# Design review: a minibinder against a Flavobacteriales sorting-domain protein

The starting design was a 73-residue minibinder modelled against a secretion system C-terminal sorting domain-containing protein from Flavobacteriales. Its third strand paired with a target strand, and its first helix lay beside a target loop.

Target sequence: MKHFILFISFLIFTLGTASAQSRFDQDKGSISIYPNPTSATFTIKFDNPSKASSVSIYSIIGNEVMSKKLDGSSKMNFNVQGLKKGKYIVRVFNEDGTTETQSLIKN

Starting design: PDMEEVQDKIDELNKNLYQFKTRKEAKKAIRKLFKELGLEYEESDYPGYVRVKVEHDGFYYFFNVYNSEGLNQ

In silico complex, binder last:
Amino acid sequence: MKHFILFISFLIFTLGTASAQSRFDQDKGSISIYPNPTSATFTIKFDNPSKASSVSIYSIIGNEVMSKKLDGSSKMNFNVQGLKKGKYIVRVFNEDGTTETQSLIKN
Amino acid sequence: PDMEEVQDKIDELNKNLYQFKTRKEAKKAIRKLFKELGLEYEESDYPGYVRVKVEHDGFYYFFNVYNSEGLNQ
């Protein structure tokens, strides 16, 4: 039953995120992005740059709008002039399958 | 062209949400636009829209072009 499997997967995911909720402080094991809000560009500072494999930016409704494969740099600059004004989710995918997220506000 | 210009052109295609009755019509408009822009792109089919992927300055950008055909999927 697809819906039951989806609920179990969602519950397992939320339990993992619940144990990570003590990490709301961005400087304590999450990515940092700045400036935020931004009008044109922002920088991601990676806590573990050798582990990060890609970044995706999603609209608040879940559409992927931008992505980039990473090269191991500790910081990367992103040009978001092409994104409409609004709130976005920046997600870093690590090689070990974990992810890190931060909200972005585009003016 | 920069990606803000591409987004503006995509917004123009989506100005009338029912302009494209089929996925084929949307894809034809996308091909014409990107030929005029001189940009390479990839397409993916989704319910209610065609997703366009463009590589620019080492980033992938994604745009949606809406159509009526896929709304029930």
């Amino acid at each position: 039953m697809k819906h039951f499997i989806l609920f179990i997967s969602f519950l397992i995911f939320t339990l993992g995120t619940a144990s990570a909720q003590s990490r709301f402080d961005q400087d304590k094991g999450s990515i940092s992005i700045y400036p935020n809000p931004t009008s044109a560009t922002f920088t991601i500072k990676f806590d573990n740059p050798s582990k990060a494999s890609s970044v995706s930016i999603y609209s608040i409704i879940g559409n992927e709008v931008m992505s980039k494969k990473l090269d191991g740099s500790s910081k990367m600059n992103f040009n978001v002039q092409g994104l409409k004004k609004g709130k976005y989710i920046v997600r870093v995918f690590n090689e070990d399958g974990t992810t890190e997220t931060q909200s972005l506000i585009k003016n | 062209p920069d990606m803000e210009e591409v987004q503006d052109k995509i917004d123009e295609l989506n100005k009338n949400l029912y302009q494209f009755k089929t996925r084929k019509e949307a894809k034809k408009a996308i091909r014409k636009l990107f030929k005029e822009l001189g940009l390479e792109y990839e397409e993916s089919d989704y319910p209610g829209y065609v997703r366009v992927k463009v590589e620019h300055d080492g980033f992938y950008y994604f745009f949606n072009v809406y159509n009526s055909e896929g709304l029930n999927q």

Binder Y60 and F62 made backbone hydrogen bonds with target S67 and V65, respectively, while binder F59, Y61 and F62 gathered around target M66. Salt bridges joined binder R51 to target E64 and binder D11 to target K84.

All structures and binding outcomes here were computed, not measured. Residues belong to the binder unless marked as the target's, and the parent is the best design at the time.

## 1. Q7E

Q7, in the first helix, rested against target K84. Against the parent, the Q7E candidate lost heavily on predicted affinity. It had no reliable pose, so contacts could not explain why an acid beside a lysine fared so poorly.

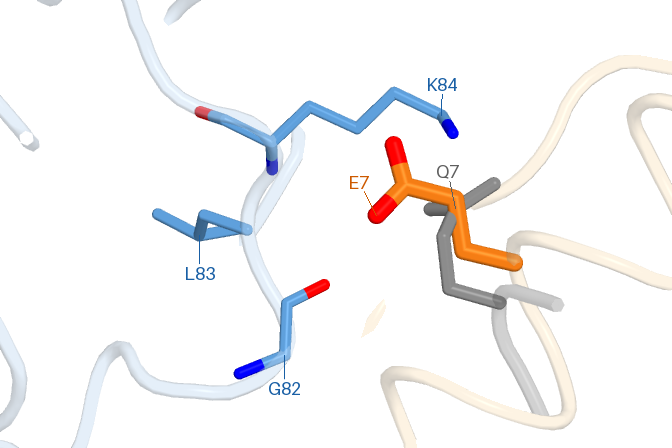
Q7E beside target G82, L83 and K84, with the old side chain gray, the new one orange and target residues blue. In every panel, a dashed line is a polar contact in that particular model; the discussion ignores those that don't recur across predictions.

## 2. M3F

M3, early in the same helix, grazed target G82. Once M3F was introduced, the design became a tighter binder in the prediction, and the mutation was kept. The ring also only grazed target G82. Elsewhere, D8 gained a salt bridge to target K84, and Y61 lost its hydrogen bond to the backbone of target N79. The larger side chain may have adjusted how the helix sat.

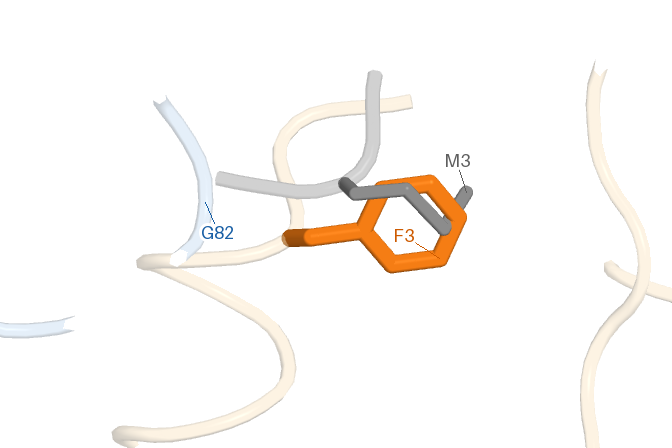
M3F beside target G82.

## 3. F59P

F59, in the third strand, lay against target M66, K68 and F78. The forecast was that F59P weakened binding greatly. No dependable pose emerged. Proline removes both the aromatic ring and a backbone NH, so it probably disrupted packing and strand geometry together.

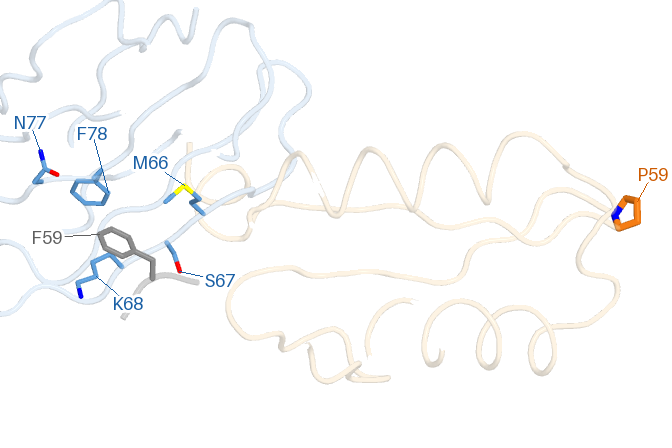
F59P laid onto the parent's pose, with target M66, S67, K68, N77 and F78.

## 4. Y60L

Y60 paired through its backbone with target S67. The Y60L candidate lost to the parent on computed affinity. Leucine kept that bond and packed against target S67, so the contacts did not explain the loss. Tyrosine's greater preference for strands may have mattered.

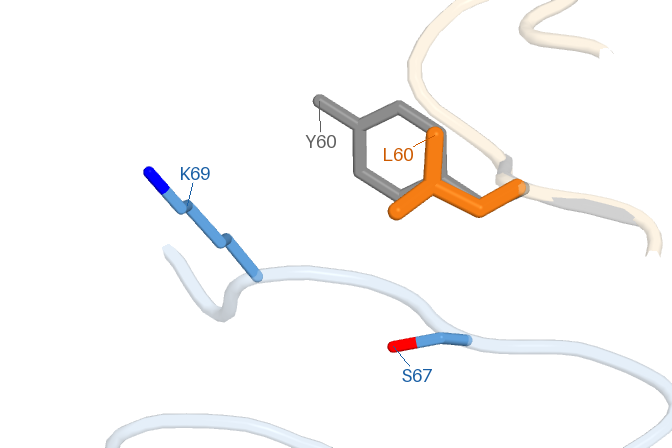
Y60L with target S67 and K69.

## 5. E4D

E4, in the first helix, brushed target Q81 and G82. With E4D, the design became a much weaker predicted binder. Its placement on the target was uncertain. Aspartate keeps the charge but suits helices less well, which may have unsettled this segment.

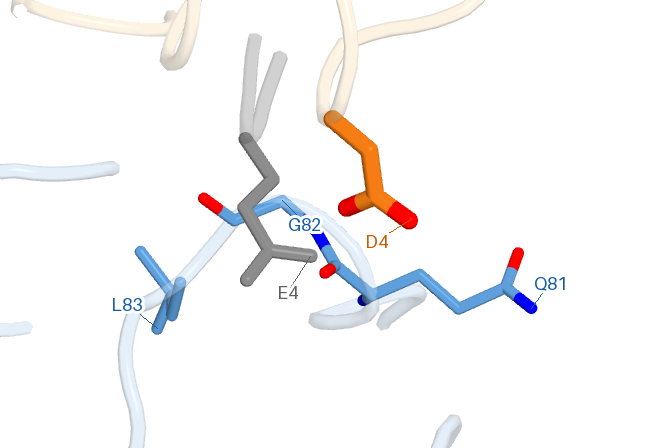
E4D near target Q81, G82 and L83.

## 6. E4N/F62L

E4 skimmed target Q81 and G82, while F62 lay across target E64, V65 and M66. Together, E4N/F62L was expected to weaken binding sharply. The complex could not be modelled with confidence. A less stable helix or the missing ring could have been responsible, but neither mutation was tested alone.

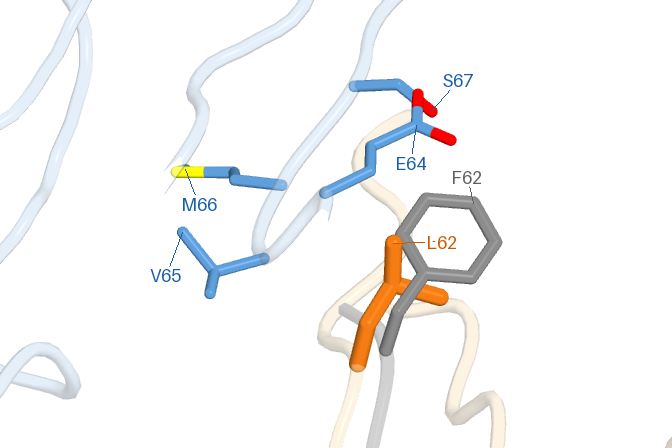
F62L with target E64, V65, M66 and S67.

## 7. L17K/N67T

L17 and N67 sat in loops, without lasting contact with the target. Against the parent, L17K/N67T won on predicted affinity, and both mutations were carried forward. Neither new residue engaged the target consistently. Any benefit was presumably indirect, and it could not be assigned to either one.

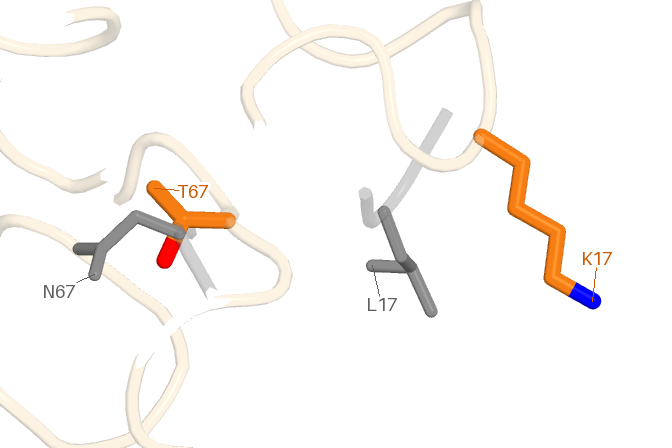
L17K/N67T, with no target residue near enough to draw.

## 8. D57Q/F62Y

Loop residue D57 lightly touched target K68, and F62 covered target E64, V65 and M66. With D57Q/F62Y, the design was modelled as neither a tighter nor a weaker binder, and the parent stayed. Q57 remained marginal. Y62 preserved the old contacts and added packing and a hydrogen bond with target S67. Tyrosine seemed tolerated, although the two mutations could have offset each other.

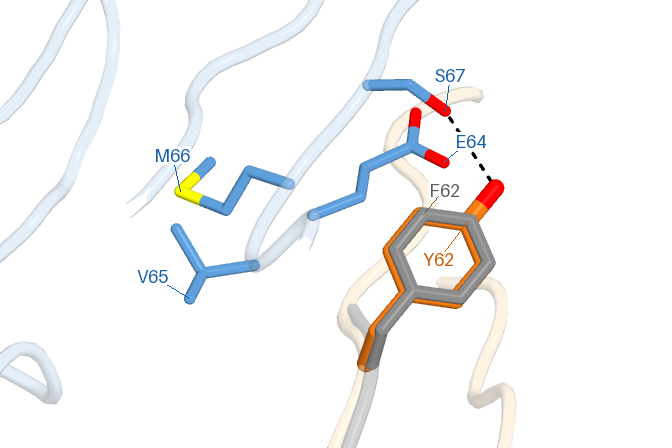
F62Y with target E64, V65, M66 and S67.

## 9. F62P

Besides its side-chain packing, F62 paired with the backbone of target V65. The prediction was that F62P weakened binding severely. No trustworthy pose remained. Proline cannot donate a backbone hydrogen bond, so it likely broke the strand pairing as well as removing the aromatic surface.

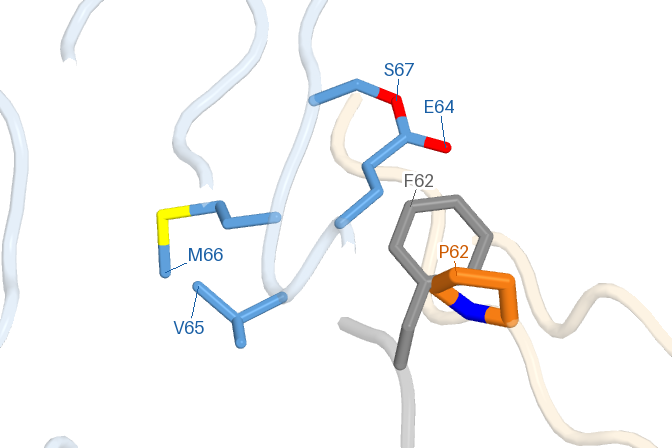
F62P with target E64, V65, M66 and S67.

## 10. Y61Q/F62Y

Y61 and F62 both leaned on target M66, with F62 also reaching target E64 and V65. The Y61Q/F62Y candidate fell far behind the parent on modelled affinity and lacked a convincing pose. Since F62Y had appeared tolerable in candidate 8, loss of the Y61 ring was the likelier cause, though this pair did not isolate it.

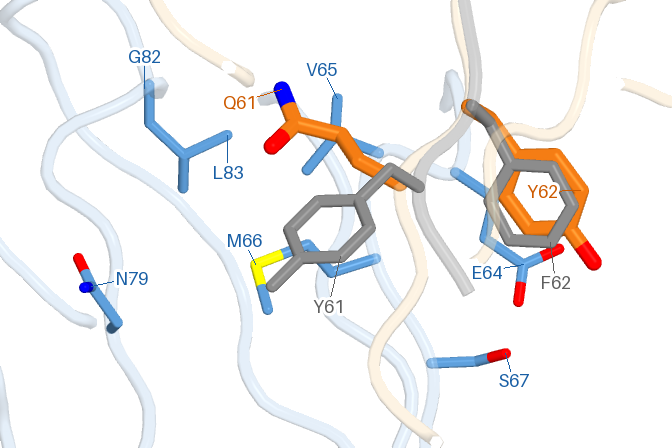
Y61Q/F62Y laid onto the parent's pose, with target residues including E64, V65, M66, S67 and N79.

## 11. E4K

E4 still made only glancing contact with target Q81 and G82. Once E4K was introduced, the design became a tighter predicted binder and the new parent. Lysine touched the same residues just as lightly, and the salt bridge from D8 to target K84 disappeared. The contacts did not account for the gain, but a less acidic helix may have had a better charge balance.

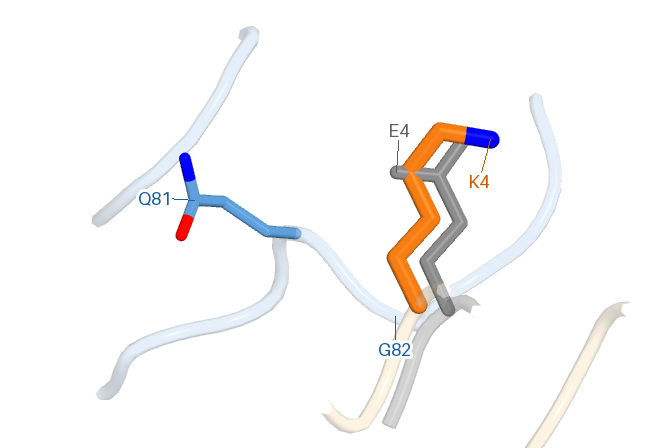
E4K beside target Q81 and G82.

## 12. I10A/D11E

In the first helix, I10 had no persistent target contact, while D11 formed a salt bridge with target K84. I10A/D11E was expected to weaken binding greatly. A10 made no stable contact either, E11 only grazed target K84, and Q7 shifted its packing from target K84 to target G82. K4 gained packing on target Q81, and G58 a backbone hydrogen bond to target K68. The lost bridge, poorer internal support from alanine, or both may have outweighed those additions.

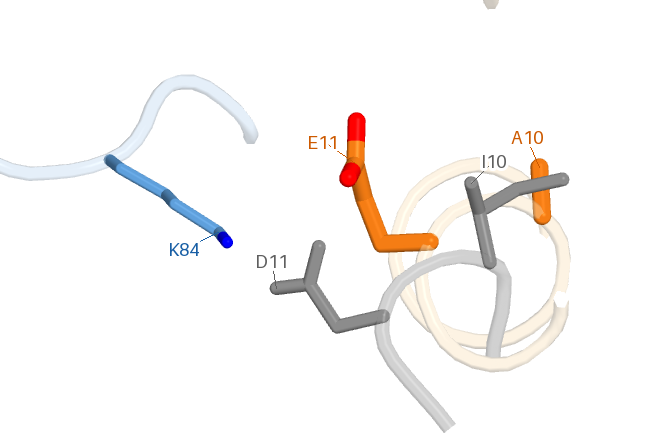
I10A/D11E with target K84.

## 13. Y61G

Y61 rested on target M66. Against the parent, Y61G lost by a wide margin on predicted affinity. The candidate could not be placed reliably. This single mutation showed that the position mattered, probably because tyrosine both covered the methionine and steadied the strand in a way flexible glycine could not.

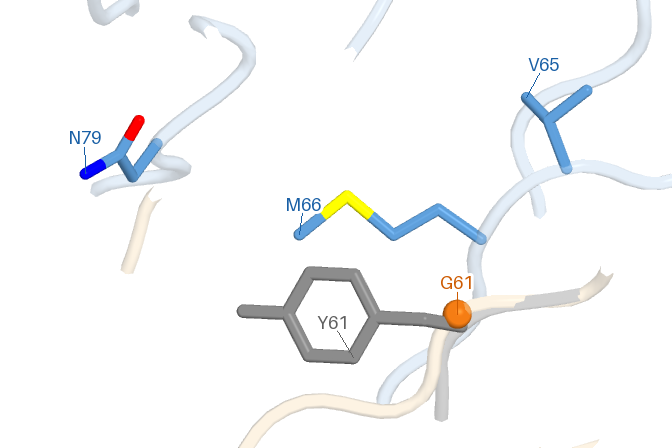
Y61G laid onto the parent's pose, with target V65, M66 and N79.

## 14. G58D

G58, in the loop before the third strand, skimmed target S67, K68 and K69. With G58D, the design became a weaker binder in the computation. Aspartate kept those faint contacts but formed no salt bridge with either lysine. The loop may have needed a backbone shape that glycine adopts more easily.

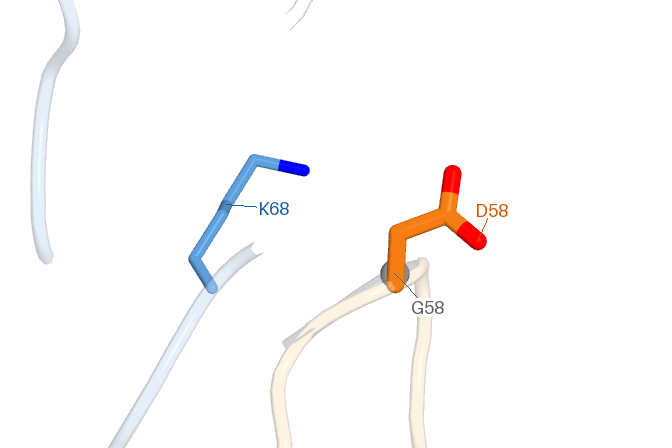
G58D beside target K68.

## 15. Y66H

Y66, in the third strand, made a hydrogen bond to target N63. The expectation was that Y66H left binding about unchanged, and the parent was retained. Histidine held no regular contact with the target, suggesting that this bond contributed little.

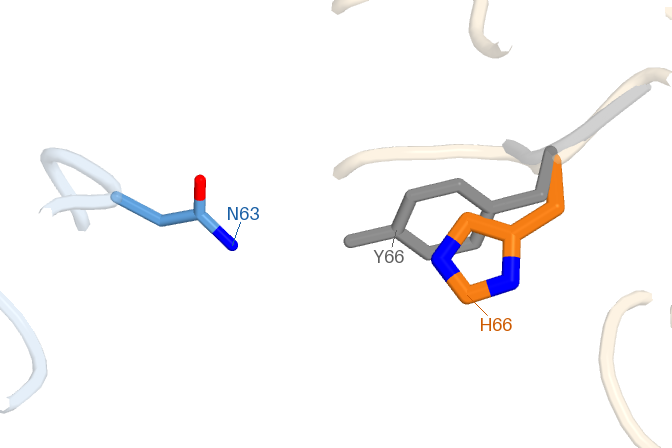
Y66H beside target N63.

## 16. R51Y/F59H

R51, in the second strand, bridged to target E64, and F59 nestled against target M66, K68 and F78. R51Y/F59H lost heavily to the parent on computed affinity, leaving no credible pose. The pair removed a positive charge and made a hydrophobic ring more polar, and either change could have caused the loss.

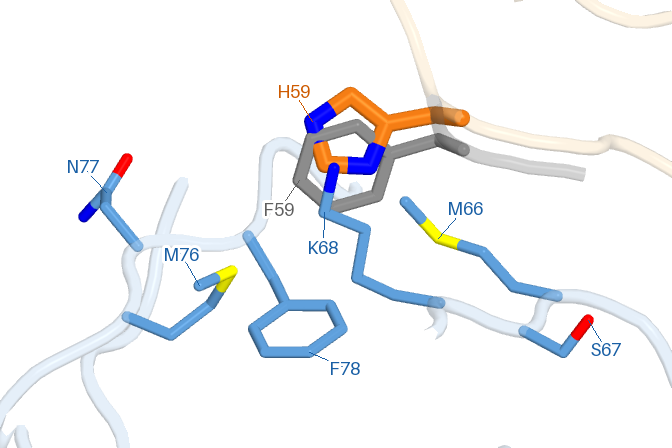
F59H laid onto the parent's pose, with target residues including M66, K68 and F78.

## 17. K4H

K4 lay at the fringe of target Q81 and G82. Once K4H was introduced, the design became a weaker predicted binder. Histidine nevertheless gained a hydrogen bond to the backbone of target Q81. Lysine's full positive charge and preference for helices may have been worth more than that bond.

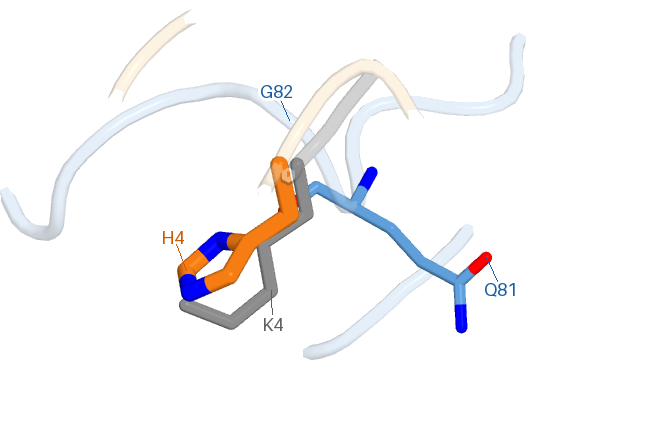
K4H beside target Q81 and G82.

## 18. R51I

R51 paired its charge with target E64. The forecast was that R51I weakened binding drastically. No well-defined complex was obtained. Isoleucine is short and uncharged, so loss of the salt bridge was the simplest explanation.

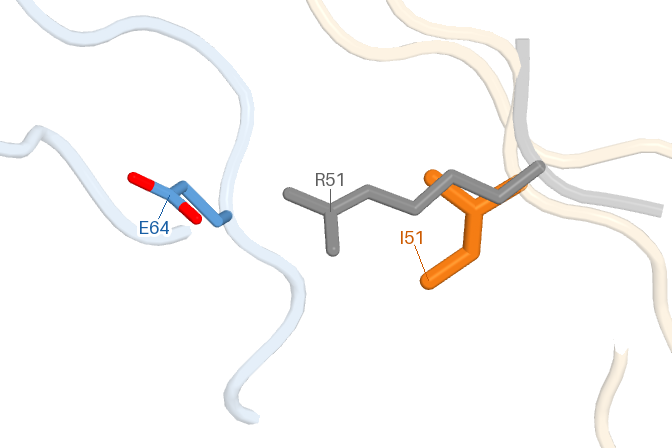
R51I beside target E64.

## The resulting design and what the target wants

The best design was candidate 11, carrying M3F/E4K/L17K/N67T. It was predicted to bind far better than the start, with a confidently modelled interface.

Final design: PDFKEVQDKIDELNKNKYQFKTRKEAKKAIRKLFKELGLEYEESDYPGYVRVKVEHDGFYYFFNVYTSEGLNQ

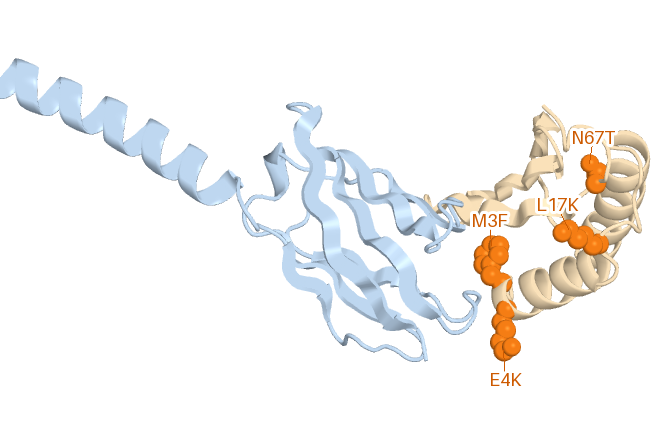
The final complex, with the target pale blue, the binder pale orange and side chains that differ from the start as orange spheres.

The predictions favored a binder strand paired with target V65 and S67 through positions 62 and 60, with aromatic side chains from 59 through 62. F59, Y61 and F62 covered target M66, and tyrosine outperformed leucine at 60. Around this core, they favored positive R51 opposite target E64, and neutral Q7 and acidic D11 beside target K84, although D11 was only changed together with I10.

The predicted gains came from outside the core: phenylalanine at 3, lysine at 4 and the L17K/N67T pair. The predictions argued against proline or glycine in the pairing strand, removal of its central rings or the charge at 51, and acids at 4, 7 or 58. An added hydrogen bond was not in itself a sign of tighter predicted binding.